The starting design is a nanobody of 114 residues, set against a HIT domain-containing protein from a Xanthomonadales bacterium. All structures and binding outcomes here are computed, and none has been measured.

Target sequence: MTTITINPKLKADTFELGQLNGQTLLLMKNSLVPWFIVLPNTHETELFKLDKSERAKLDKNIDLLSGFLVNHFKTEKLNIATIGNIVSQMHVHIIGRCVDDPFWPGVVWGQAKKTEYKKEEVERMIQLLSHEFTNHFCKALL

Starting nanobody: QVQLVESGGGLVQAEGSLRLSCLVSGDNFETLTLGWYRQAPGKQREFVARIASLGFTYYADSVRGRFTISKDNSKKTLYLQMGSLQPEDTAVYYCRLYSPNSYWGQGTQVTVSS

The predicted pose of the binder on its target:
């Protein structure tokens, strides 16, 4: 069993929401767009090296979060990416985009514009995830 | 059969405030994603604000900090509280229900004089 620690920069930039199918689920500290990050349980830094069982969980989680974004945030376009130029720990971005979001048609990376979530908003996000994914999502306890 | 009826528009002085209302007929108001758009003469309709499920709110850059979108589930009413109004906010304001087909109200005129 692979045990991972969240990279300090990811930890600083995100709220830890919990685990989705055993993978760590984070929310970026920018409320302008709904922006999730999934951390697979691995010390590998590149997707092609990810073992098949863990990759299958990641693929399922990408699909689950994509549907969640479309259903609850009326997402018009998903942006799904791995980058890793600053944080080499494997992490996958799943981002709900709309024509009316302030970054359209550009990308969300490298932008100074942001607004912060209120604590209540993060709590509501956790509640919504828990309700949607009852047997697949375990909320963070701290 | 969903109907959207806007009200609360009018003439207001610059730096003034106005609250728009949109009465939404139909079931399940609490779960709806609703928004406001506006169209100035000679311009395309533009996004103003949206409120998604469970109260997540989104704003166009031009109105962030000045306008507040909210809803009252018991009254089945969407609100737009507009503050610090400027002449460039002059437009017909439309209520929108987000759905595969999108539903729009008839619009309400807001005119901001200098």
């Amino acid at each position: 069993m692979t045990t991972i620690t969240i990279n300090p920069k990811l930890k600083a930039d995100t709220f830890e929401l919990g685990q989705l199918n055993g993978q760590t689920l984070l929310l970026m500290k920018n409320s302008l767009v709904p922006w999730f990050i999934v951390l697979p349980n691995t010390h590998e830094t590149e997707l092609f090296k990810l073992d098949k069982s863990e990759r299958a969980k990641l693929d399922k989680n990408i699909d689950l979060l994509s549907g969640f974004l479309v259903n609850h945030f009326k997402t018009e376009k998903l942006n799904i990416a791995t980058i890793g130029n600053i944080v080499s720990q494997m992490h996958v971005h799943i981002i709900g985009r709309c024509v009316d979001d302030p970054f359209w048609p550009g990308v969300v990376w490298g932008q100074a514009k942001k607004t912060e979530y209120k604590k209540e908003e993060v709590e509501r996000m956790i509640q919504l995830l828990s309700h949607e994914f009852t047997n697949h999502f375990c909320k963070a306890l701290l | 059969q969903v109907q959207l009826v806007e009200s609360g528009g009018g003439l207001v002085q610059a730096e003034g405030s106005l609250r728009l209302s949109c009465l939404v007929s139909g079931d399940n108001f609490e779960t709806l994603t609703l928004g406001w758009y506006r169209q100035a003469p000679g311009k395309q309709r533009e996004f103003v604000a949206r409120i998604a499920s469970l109260g997540f709110t989104y704003y166009a850059d031009s109105v962030r900090g000045r306008f507040t979108i909210s809803k009252d589930n018991s009254k089945k009413t969407l609100y737009l509280q507009m503050g610090s109004l400027q002449p460039e906010d002059t437009a017909v304001y439309y209520c929108r229900l987000y759905s595969p087909n999108s539903y729009w109200g008839q619009g309400t005129q807001v005119t901001v004089s200098s």

Numbering runs sequentially along each chain, not by an antibody scheme. The binder leans mostly on CDR2, with Leu54, Phe56 and Tyr58 lying against target helices and neighbouring loops. Its Thr33 (CDR1) and Tyr98 (CDR3) both meet target Lys74. Binder Arg50 and framework Phe47 contact target Asp100, while framework Asp61 forms a salt bridge with target Lys113.

What does F56Q do in CDR2, where the phenyl ring nestles among target Phe73, Tyr117, Glu121, Arg124 and Met125? The variant is a far poorer predicted binder than the start. No reliable placement emerges, probably because a flexible, polar glutamine cannot replace a ring among aromatic and aliphatic surfaces.

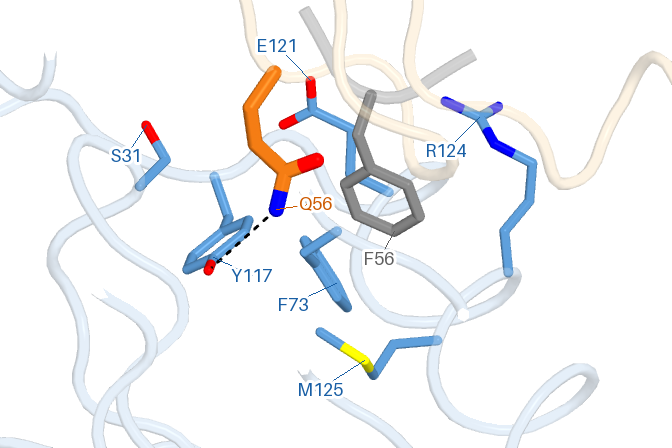
F56Q near target Phe73, Tyr117, Glu121, Arg124 and Met125, with the old side chain gray, the new one orange and target residues blue. These views use one predicted model apiece and draw its polar contacts as dashes; only those that persist from model to model count as bonds in the text.

How does R50K fare, given that this CDR2 arginine forms a salt bridge with target Asp100? It ranks higher and becomes the current lead. Lys50 only grazes target Phe73, Cys98 and Asp100, but binder Ser53 now rests against target His72 and hydrogen-bonds to it, including backbone to backbone. The smaller cation may let CDR2 settle closer.

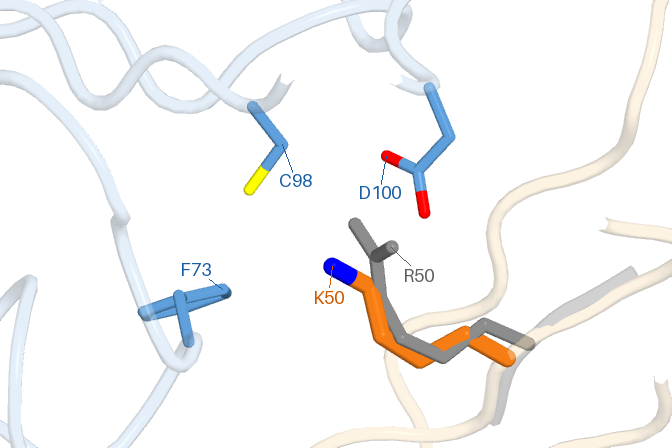
R50K beside target Phe73, Cys98 and Asp100.

What follows from S53V, which replaces that CDR2 serine bonded to target His72? The mutation is predicted to diminish binding sharply. Valine touches target His72 and Leu128, but the hydrogen bonds to His72 vanish, as does binder Ala52's contact with target Phe73. A new bond from binder Tyr98 to target Asp100 apparently cannot make up for them.

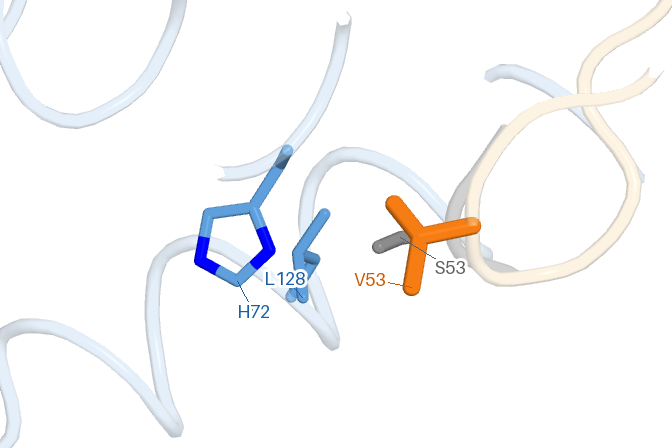
S53V with target His72 and Leu128.

Gly55 in CDR2 only brushes target Arg124, so what is the effect of G55R? By the model, this variant is much less likely to bind than the current lead. Its position on the target becomes uncertain, perhaps because the added positive charge is repelled by Arg124.

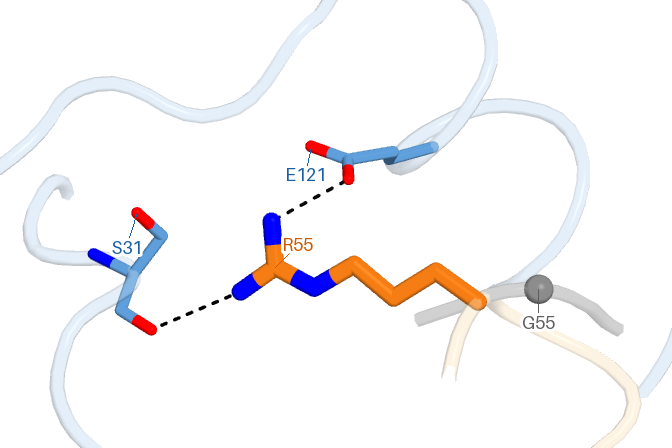
G55R with target Ser31 and Glu121.

What about F56D, which puts a carboxylate where the ring meets target Phe73, Met125 and their neighbours? It ranks far lower, with no dependable complex. Aspartate gives up the ring's broad contact and would probably bury a charge near target Glu121.

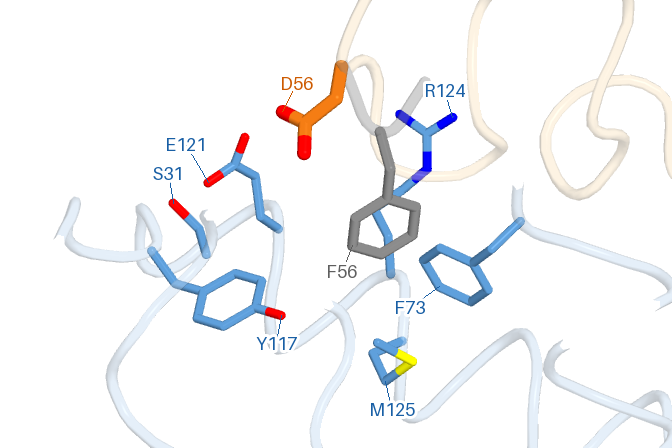
F56D among target Phe73, Tyr117, Glu121, Arg124 and Met125.

How does G55E compare with the glycine that skims target Arg124? Predicted binding is about the same, and the current lead stays. Glutamate also makes only glancing contact with Arg124, while binder Lys50 gains a hydrogen bond to the backbone of target Phe73. Since a long side chain is tolerated, arginine's trouble here seems more likely to be charge than size.

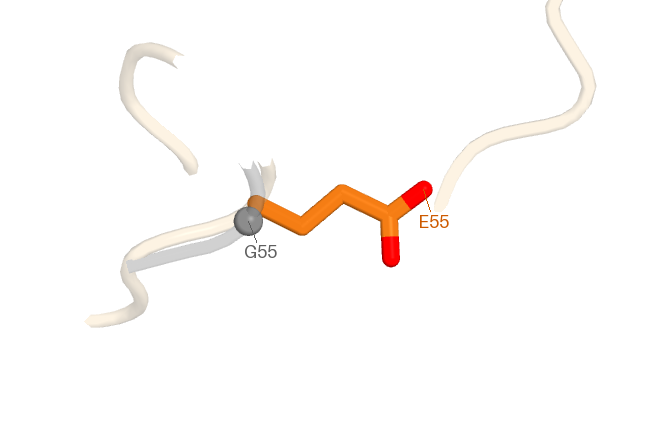
G55E, with no target residue close enough to be drawn.

What happens with K50M, where the lysine lightly touches target Phe73, Cys98 and Asp100? The result is a much poorer predicted binder that cannot be placed with confidence. Methionine is similar in length but uncharged. As both arginine and lysine support a complex, a positive charge near Asp100 probably matters even without a close salt bridge.

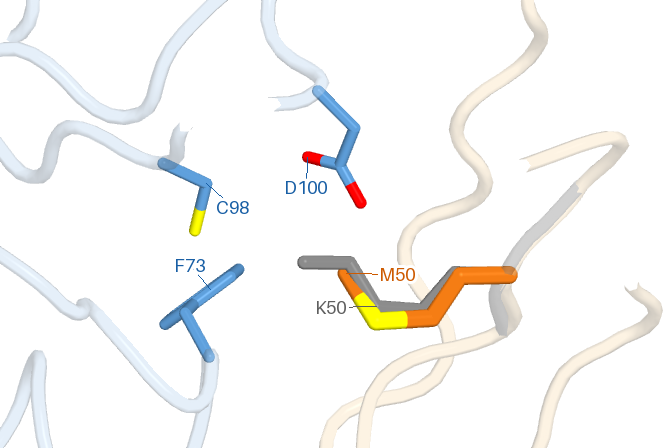
K50M laid onto the earlier design's pose, with target Phe73, Cys98 and Asp100.

In CDR3, Tyr98 lies against target Lys74, so what comes of Y98S? This trial ranks far below the current lead and yields no trustworthy pose. Serine keeps a hydroxyl but is presumably too short to reach the lysine.

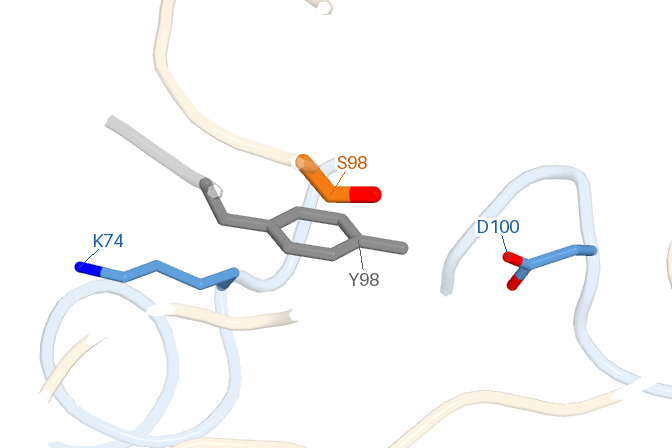
Y98S with target Lys74 and Asp100.

What does T33V change in CDR1, where threonine also rests on target Lys74? It is predicted to boost binding and is carried forward with R50K. Valine keeps the Lys74 contact, binder Lys50 hydrogen-bonds to the backbone of target Phe73, and binder Ser53 reaches target Leu128. A methyl in place of the hydroxyl may better suit the hydrocarbon stem of Lys74.

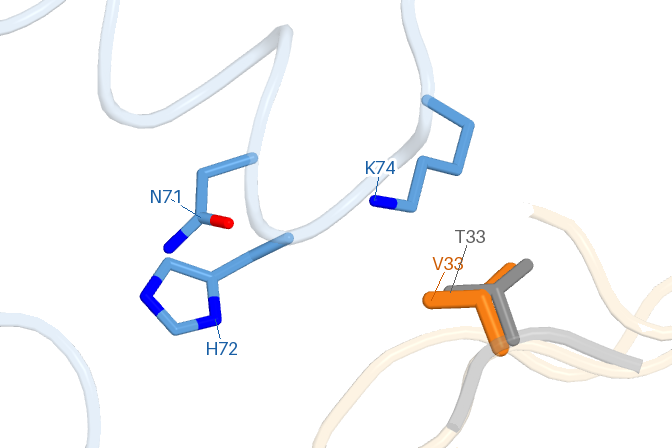
T33V beside target Asn71, His72 and Lys74.

And V33E, which trades that valine on target Lys74 for an acid? The model makes it far less likely to bind, and no convincing arrangement appears. Although glutamate could in principle pair with lysine, the site seems to favor a compact, uncharged side chain.

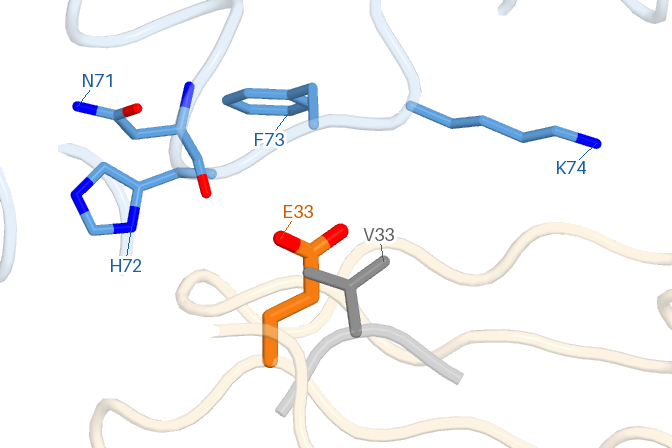
V33E with target Asn71, His72, Phe73 and Lys74.

Leu54 in CDR2 contacts target Leu128 and hydrogen-bonds through its backbone to target Arg124, so how does L54S perform? It ranks much lower, and the pose is no longer well defined. Serine offers little to a nonpolar neighbour like Leu128, though that alone need not explain the result.

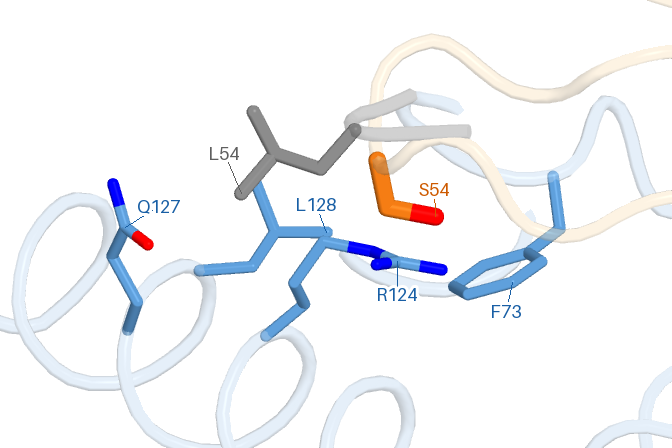
L54S laid onto the earlier design's pose, with target Phe73, Arg124, Gln127 and Leu128.

What if L54G removes the side chain touching target Leu128 altogether? This variant is a better predicted binder and becomes the current lead. Gly54 loses the Leu128 contact but keeps the backbone bond to target Arg124, so leucine's packing is dispensable. Perhaps glycine eases a tight turn, whereas serine supplies neither that freedom nor leucine's nonpolar contact.

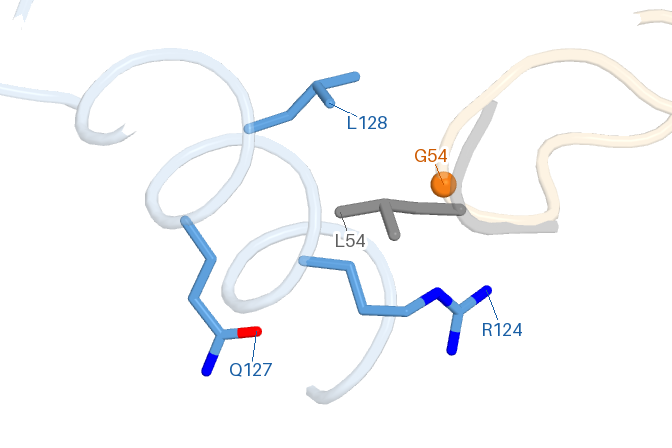
L54G with target Arg124, Gln127 and Leu128.

How does Y98F turn out, taking only the hydroxyl from the CDR3 ring on target Lys74? It is predicted to diminish binding greatly. Phe98 makes no consistent contact with the target. With serine also ranking far lower, the position appears to need both the ring and its hydroxyl, although the contacts do not reveal the hydroxyl's role.

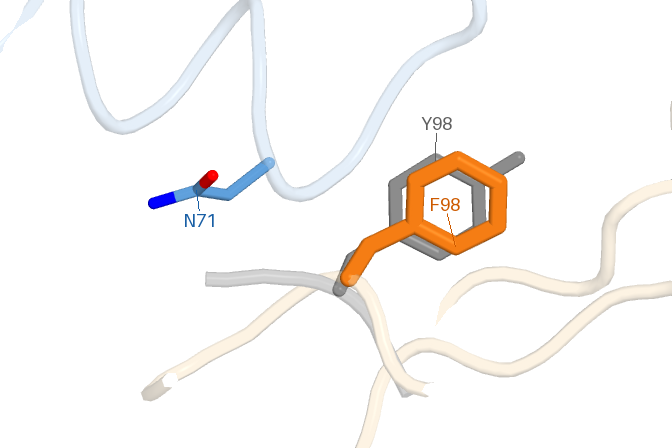
Y98F near target Asn71, with the old binder laid onto the new pose.

What does F56Y bring, adding a hydroxyl to the ring among target Phe73, Tyr117, Glu121, Arg124 and Met125? The variant ranks far lower and has no reliable pose. Aromatic character alone is not enough, and the pocket may lack room or a partner for a polar tip.

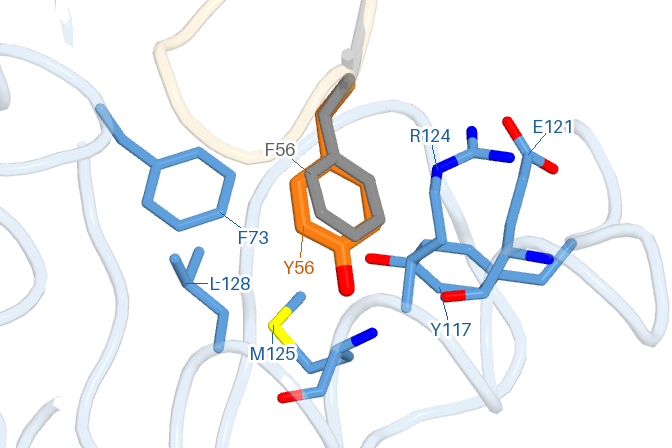
F56Y laid onto the earlier design's pose, with target Phe73, Tyr117, Glu121, Arg124, Met125 and Leu128.

Ser102 in CDR3 has no lasting contact with the target, so what does S102D do? It gives a far poorer predicted binder whose placement is uncertain. The contacts do not explain this, though an effect on CDR3 shape or overall charge is possible.

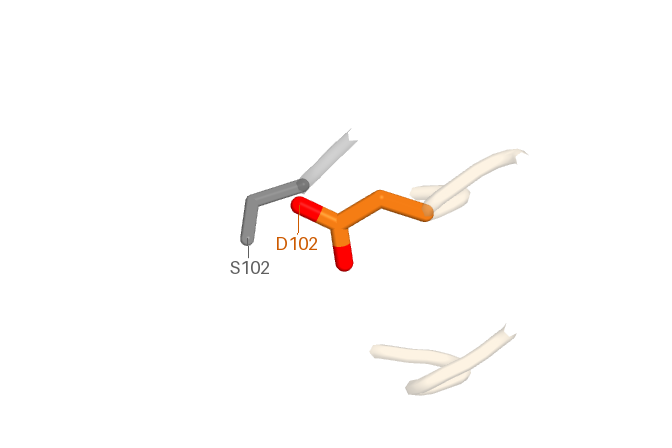
S102D, with no target residue near enough to be drawn.

The best design overall carries T33V+R50K+L54G. It is a far better predicted binder than the start, and its interface is modelled with confidence.

Final nanobody: QVQLVESGGGLVQAEGSLRLSCLVSGDNFETLVLGWYRQAPGKQREFVAKIASGGFTYYADSVRGRFTISKDNSKKTLYLQMGSLQPEDTAVYYCRLYSPNSYWGQGTQVTVSS

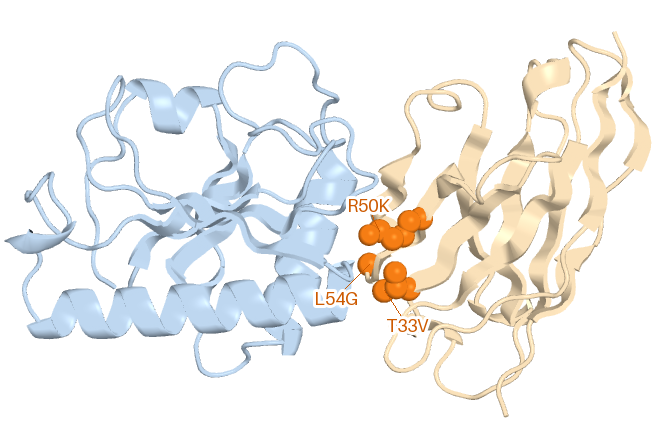
The whole final complex, with the target pale blue, the binder pale orange and side chains that differ from the start as orange spheres.

For this target, the predictions favor a close-fitting CDR2 built around Phe56, whose plain phenyl ring sits among target Phe73, Tyr117, Glu121, Arg124 and Met125. They also favor lysine at binder position 50 to hydrogen-bond with the backbone of target Phe73, serine at 53 to bond with target His72, and glycine at 54, whose backbone meets target Arg124. Target Lys74 is best served by a small nonpolar valine at binder position 33 and a full tyrosine at 98. Binder Phe47, Ala52, Tyr58 and Asp61 complete the interface but are untested.

The predictions argue against polar or charged groups at binder position 56, loss of the positive charge at 50, valine at 53, serine at 54, arginine at 55, and acids at 33 or 102. Even a single hydroxyl, added at 56 or removed at 98, carries a large predicted cost.